# Designing a minibinder against a DUF306 protein

The target was a DUF306 domain-containing protein from Methylotuvimicrobium, possibly just one domain of it.

Target sequence: MVKRIFIVVLAVLTMTAYSNENLKQKAHTALSDFFQLNGKSLSFDGTYVDTPAEFGRTCRISIDFTIPGREYLTISGEYTAVGTLGDGIYFDAAPETFTRVELLNGKLIVEQKFSDSFVTGSEYLLQATQHFGQLEIKLKQMNRFLFFTDTVEKRCIAKL

Starting binder sequence: MKVSREEAIELARKYLSEGQREYFEKIIEDRDEIYAFEDEDGSLIVFLLGENGRAILILKPKEE

Structure prediction before any mutation:
């Protein structure tokens, strides 16, 4: 009797502690393993490939999962001639933001959707594929104003 | 904590716009296990496990 009750109570307590912190730790581990971070931040110099005006320009990809209590993926790129800081995706984004981070068959998908209204809407999509020693980052930003949509796509390829 | 698909939708309702809700429902449609909890900053964190992979959904609260 007493041993069974104690075991049940212990199991309930461990299940509760396990659910939140362990899930966050598993997510950190999976993302770190995908990028082979080993608890580090990484920075890769890559090349834009799909936009004629940017073809051959350098982009820098920075990835950091090491900040305690904050889980984020930051991808940024710069134009070599006239710098505009690249896009970043953060877990602690603005209010009403929906962020999805998914690992599927060697592909990382990070999608961030902002609140969408009759007047405006925006979303970011990052897709990272690791293939034969290359890291390919595809960035897509869609911005809508009323009936008009502006889509910007960039692809950056870096050797690992 | 582990939740059903219907429970996840109900928990997420106060976080999502109309268009986001339809997208959210599509994402969780084919998952083996769904876990949800509220983080310290009021965000809803949803973990998805299934044949199609592993996913984390982070829903920031409205107007803080």
């Amino acid at each position: 009797m007493v041993k069974r009750i104690f075991i049940v109570v212990l199991a309930v307590l461990t299940m509760t502690a396990y659910s939140n912190e362990n899930l966050k730790q598993k997510a950190h581990t999976a993302l770190s393993d995908f990028f082979q971070l080993n608890g580090k931040s990484l920075s890769f110099d890559g090349t834009y490939v799909d936009t004629p005006a940017e073809f051959g320009r350098t982009c820098r990809i920075s990835i950091d999962f090491t900040i305690p209590g904050r889980e984020y993926l930051t991808i940024s790129g710069e134009y070599t001639a006239v710098g505009t800081l690249g896009d970043g995706i953060y877990f602690d984004a603005a209010p009403e933001t929906f962020t999805r981070v998914e690992l599927l068959n060697g592909k990382l998908i990070v999608e961030q959707k902002f609140s969408d209204s009759f007047v405006t809407g925006s979303e970011y999509l990052l897709q990272a594929t690791q293939h034969f020693g290359q890291l390919e980052i595809k960035l897509k930003q869609m911005n809508r104003f009323l009936f008009f949509t502006d889509t910007v796509e960039k692809r950056c390829i870096a050797k690992l | 904590m582990k939740v059903s698909r219907e429970e996840a939708i109900e928990l997420a309702r106060k976080y999502l716009s109309e268009g986001q809700r339809e997208y959210f429902e599509k994402i969780i449609e084919d998952r083996d296990e769904i876990y949800a909890f509220e983080d310290e900053d009021g965000s809803l964190i949803v973990f998805l496990l299934g044949e199609n992979g592993r996913a984390i959904l982070i829903l920031k609260p409205k107007e803080e």

All structures and binding outcomes here were computed predictions, and none was measured in the laboratory.

## The face against the target's helix

The first variant combined F47K, R54W and A55V, and it ranked far worse than the starting design. Binder F47 had rested on target L23 and K24, while R54 made a backbone hydrogen bond to target L103 and A55 touched target E102. The variant could not be placed reliably. Lysine beside target K24 may have been repelled, but no substitution was tested alone.

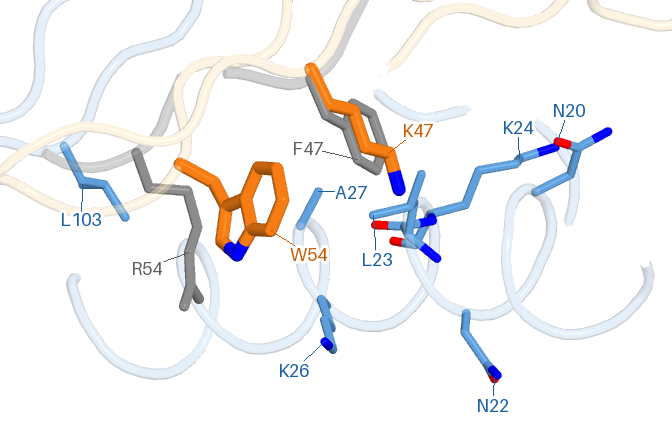
R54W and F47K, overlaid on the earlier pose near target L23, K24 and L103, with old side chains gray, new ones orange and target residues blue. In every panel, a dashed line is a polar contact in that particular model; the text goes by what most predictions agree on, which may be fewer bonds.

Y35F, F37I and D39Y together were predicted to weaken binding. On the binder's first strand, F35 lost the tyrosine's steady contact with target L23, and I37 moved from target N20 and K24 to S19, N20 and L23. Y39 hydrogen-bonded to target K24, but a neutral ring could not preserve the aspartate's salt bridge.

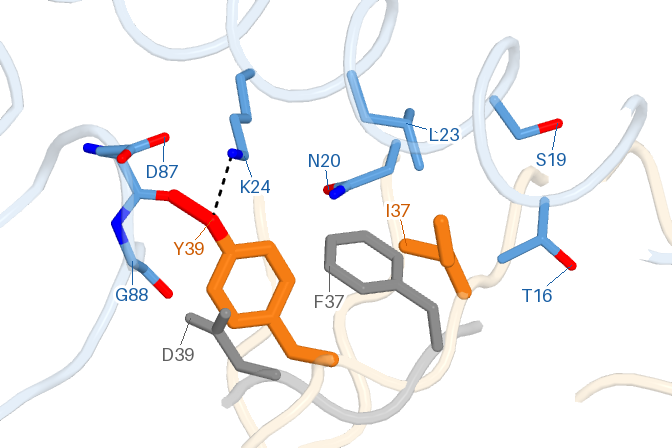
F37I and D39Y beside target S19, N20, L23 and K24.

The pair I56Y and K62W ranked worse. On the binder's third strand, Y56 kept the backbone bond to target V101 but lay against K26 instead of A27, perhaps because the ring fitted poorly where isoleucine had sat. Loop residue W62 added target S115 to the existing E96 contact, while binder Q20 left target F98.

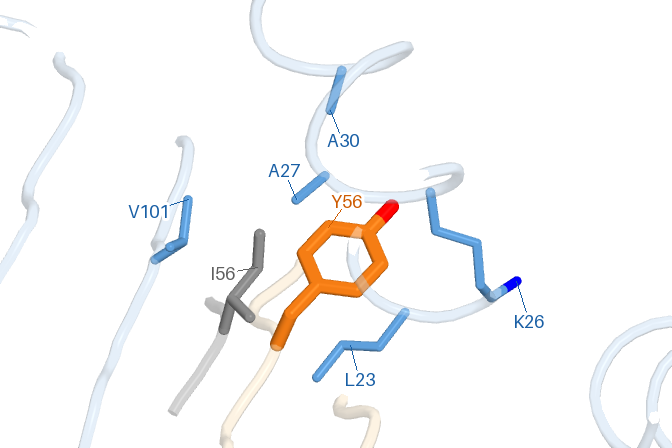
I56Y with target K26, A27 and V101.

With R31K, F37V and D39E, predicted affinity was much lower. Binder R31 and D39 had formed salt bridges with target E102 and K24, and F37 had covered target N20 and K24. Both charges were preserved, yet no dependable pose emerged. Altered reach or the missing ring might have been responsible.

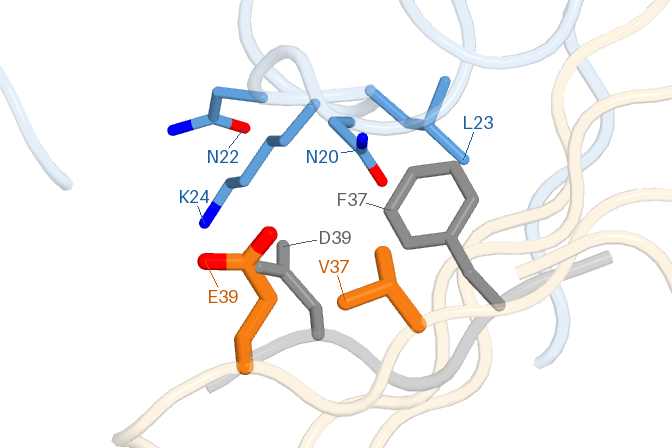
F37V and D39E near target N20, L23 and K24.

L16F with F37I was computed to be unfavorable. Binder L16 had touched target F98, and F37 target N20 and K24, but neither replacement held a steady contact. Binder Q20 and K60 also lost packing against target F98 and T97. Keeping both positions hydrophobic was apparently not enough.

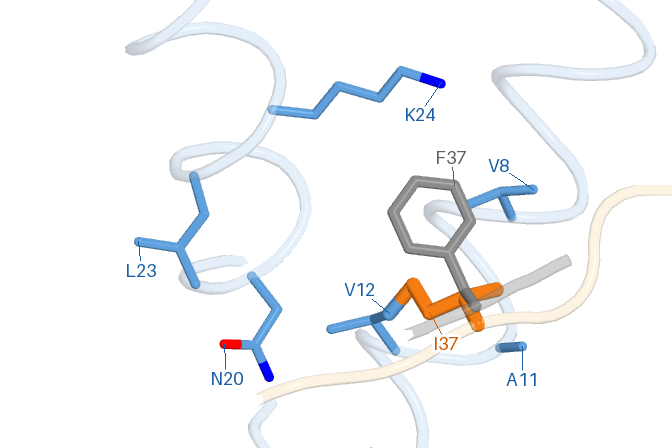
F37I with target N20, L23 and K24.

## Along the paired strands

The variant carrying I56V and L59W ranked far below the incumbent, still the starting design. Binder I56 had packed against target A27 and L59 against target F98, and afterward the complex had no trustworthy arrangement. Valine may have left a gap, or tryptophan may have crowded the pairing between binder and target strands.

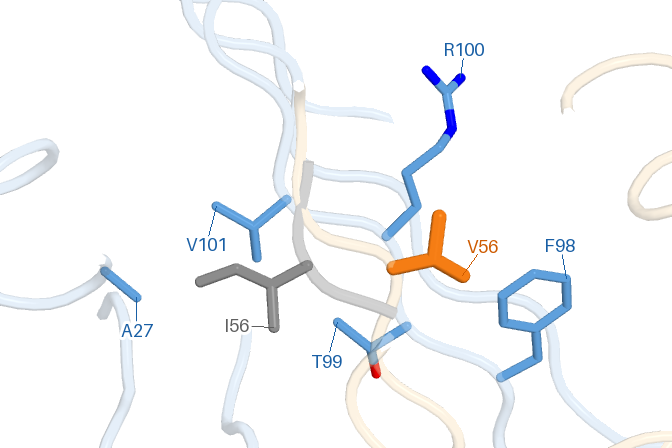
I56V overlaid on the earlier pose, near target A27 and V101.

I56Y, L59M and K62L were predicted to weaken binding greatly. The new side chains kept their respective target partners, A27, F98 and E96, and binder E63 gained a backbone bond to E96. However, binder Y35, F37 and K60 lost packing against target L23, K24 and T97, suggesting a poorer fit beyond the substituted sites.

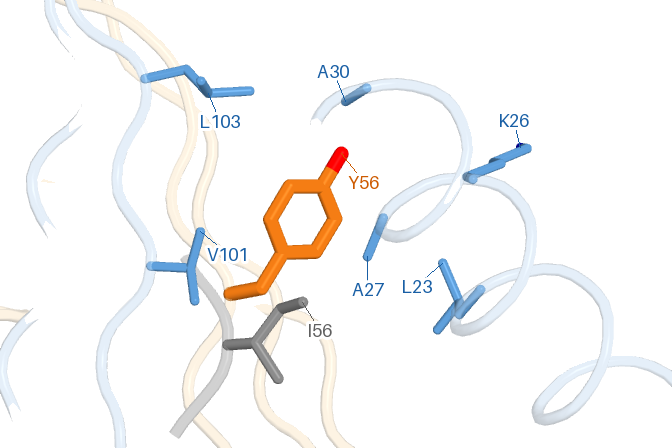
I56Y among target K26, A27, A30 and V101.

Combining I27V, I58V and L59K was computed to be highly unfavorable. Binder I27 had touched target F98 and R100, I58 target F91, and L59 target F98. The variant found no reliable pose. Shortening one neighbor of F98 and charging another could have spoiled that hydrophobic patch.

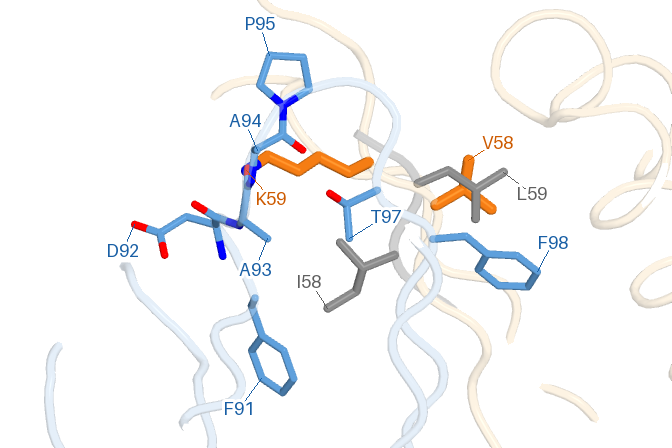
I58V and L59K overlaid on the earlier pose, near target F91, T97 and F98.

R31Y with R54I ranked better and became the incumbent. In a binder loop, Y31 traded the salt bridge with target E102 for a hydrogen bond and packed against target E102 and L104. I54 kept its backbone bond to target L103 and added contacts with K26 and A27. Binder N52 gained a backbone bond to target N105, although binder Q20 lost its hydrogen bonds and F37 exchanged target K24 for S19. Added nonpolar burial probably helped, and isoleucine generally suits strands, but the credit could not be divided.

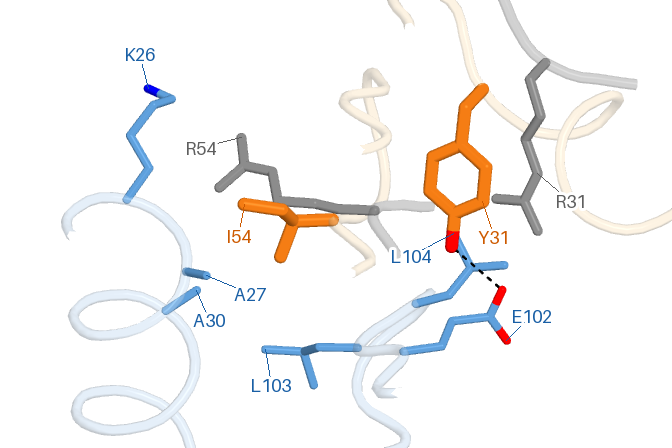
R54I and R31Y with target K26, A27, E102, L103 and L104.

Predicted affinity fell sharply with F47D and E63Q. On the binder's second strand, D47 still touched target L23 but lost K24, despite their opposite charges. Q63 kept the glutamate's contacts with target P95 and E96, while binder I27 and I54 left target F98 and A27. Putting a carboxylate in place of a hydrophobic ring was the likelier cost.

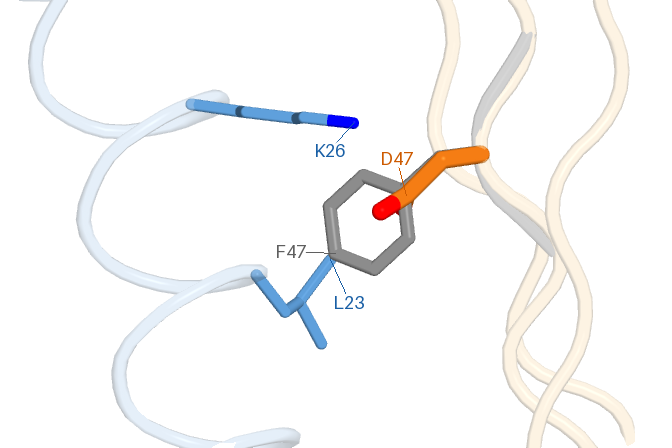
F47D near target L23 and K26, with the old binder overlaid on the new pose.

Y23H, I58V and E63R were predicted to strengthen binding, and this variant became the incumbent. In the binder's second helix, H23 kept the packing against target F98 and the hydrogen bond to E111 but gave up R100 and K113. V58 retained its backbone bond to target T99 and lost F91. R63 stayed on target P95 without the backbone bond to E96, and binder F24 and L57 left target F98.

These losses did not explain the improvement, though arginine may have suited the acidic neighborhood of target E96. The result also suggested that I58V was not the main problem in its earlier combination.

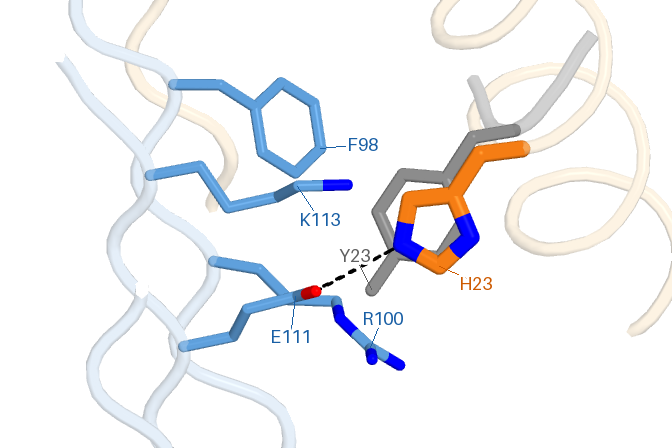
Y23H with target F98, R100, E111 and K113.

## Around target L23, K26 and A27

F47V together with I54M ranked worse than the new incumbent. Binder V47 touched target L23 but no longer K24. M54 kept the isoleucine's contacts and extended to target A30, and binder F24 and L57 returned to target F98. Those additions may not have offset the loss of the ring at position 47.

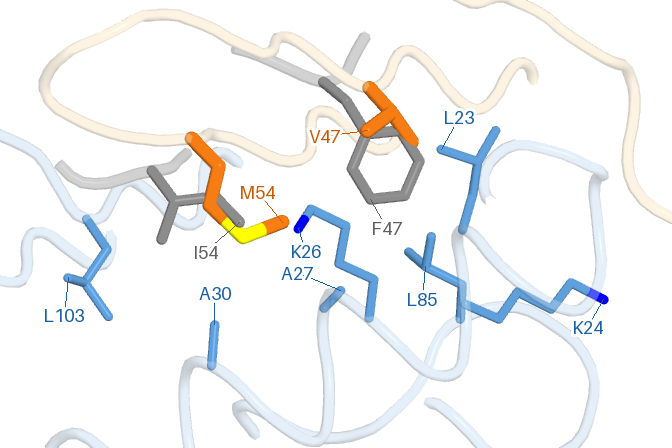
I54M and F47V beside target L23, K24, K26, A27 and A30.

The substitutions L49M and K62R lowered predicted affinity. On the binder's second strand, M49 kept target L23 but exchanged Y18 for K26, possibly a poorer hydrophobic partner. R62 touched target E96 as the lysine had, and a new salt bridge from binder K60 to target D92 did not rescue the variant.

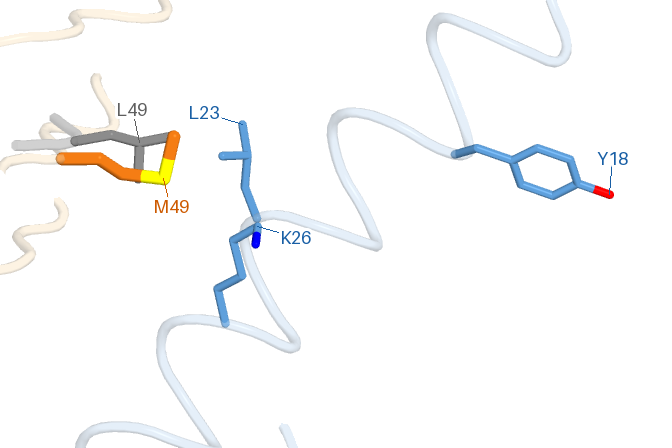
L49M with target Y18, L23 and K26.

F47L plus N52E was computed to be strongly unfavorable. Binder E52 preserved the backbone bond to target N105, but L47 lost target K24 and I54 came away from target K26 and A27. Binder F37 and D39 regained K24, the latter through a salt bridge. Even leucine seemed unable to replace the ring, although the new charge at 52 could also have contributed.

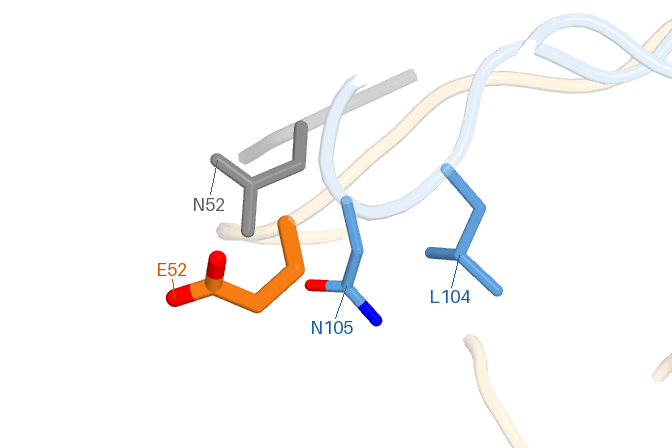
N52E beside target L104 and N105.

## The strands and their flanking loops

A variant with Y31Q, I56T and K60T ranked far worse. Binder Q31 lost steady contact with target E102 and L104, and T56 left target A27 while keeping its backbone bond to V101. T60 hydrogen-bonded to the backbone of target A94 and T97 but lost the lysine's packing along P95 to T97. The binder shifted, plausibly because these smaller polar side chains offered too little nonpolar surface.

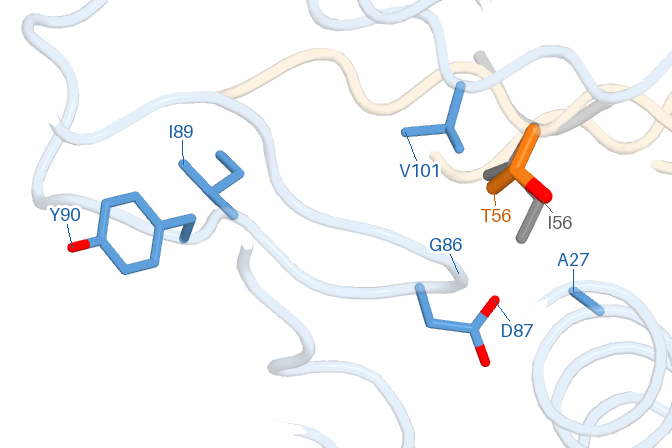
I56T near target A27 and V101.

Predicted affinity was far lower for D30N, F37A and A55P. Binder D30 had touched target L104, A55 had touched target E102, and F37 only grazed target S19 and N20. No convincing complex was obtained. Proline, which lacks an amide hydrogen and restricts the backbone, probably disturbed the binder's third strand, though it was not tested separately.

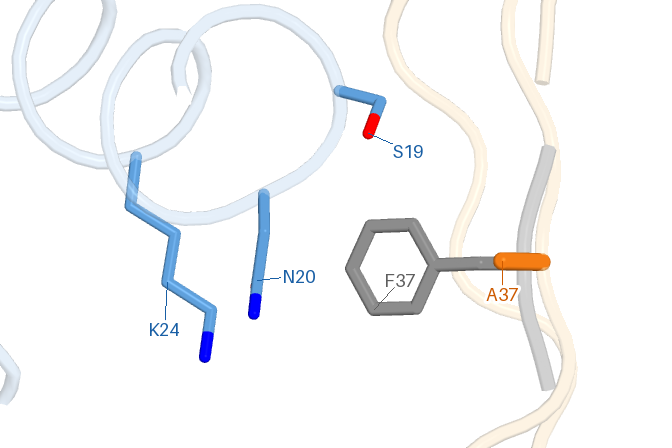
F37A overlaid on the earlier pose, near target S19, N20 and K24.

Y35W, F37S and K60H were predicted to weaken binding. Binder W35 kept target L23 but lost Y18, while S37 gained a hydrogen bond to target N20. H60 remained paired with target T97 and bonded to the A93 backbone, but left P95 and E96. The new hydrogen bonds apparently did not make up for the lost packing.

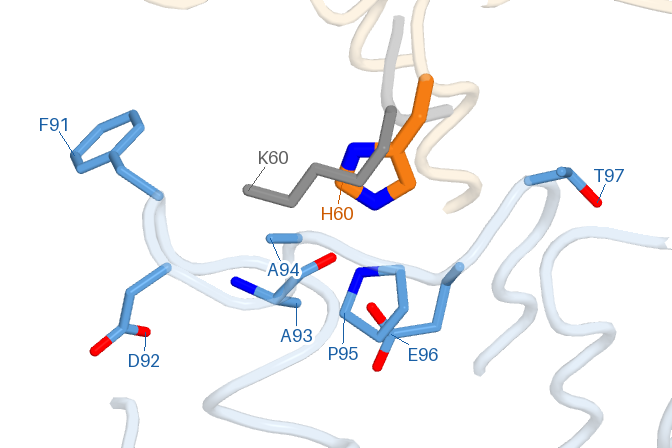
K60H with target A93, P95, E96 and T97.

## The whole interface

The best design carried Y23H, R31Y, R54I, I58V and E63R. It ranked far better than the start, and its interface was predicted with confidence.

Final binder sequence: MKVSREEAIELARKYLSEGQREHFEKIIEDYDEIYAFEDEDGSLIVFLLGENGIAILVLKPKRE

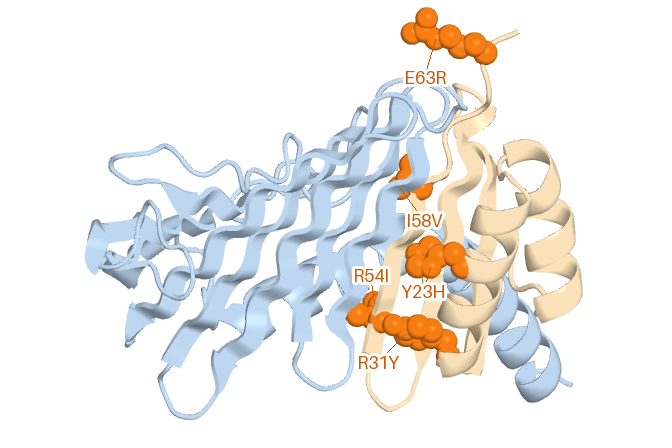
The final complex, with the target pale blue, the binder pale orange and side chains that differ from the start as orange spheres.

The predictions favored a binder strand paired along the target's edge, with binder positions 52, 54, 56, 58, 60 and 61 making backbone bonds to target N105, L103, V101, T99, T97 and E96. Branched hydrophobic side chains suited this strand, notably binder I54 and I56 against target A27. Aromatic F47 and Y35, together with L49, covered the target helix around Y18, L23 and K24. Binder L16, H23, I27 and L59 surrounded target F98, with H23 also hydrogen-bonding to target E111. At the ends, the predictions favored tyrosine at binder 31, against target E102 and L104, and the long lysine side chain at 60.

Every variant that replaced binder F37, F47, I56, L59 or K62 ranked worse, even though F37 eventually made little contact. Since substitutions always came in groups, these were warnings rather than proof about single positions. The predictions argued against charges in the hydrophobic patches, proline in the paired strand, and giving up close nonpolar packing for an extra hydrogen bond or salt bridge.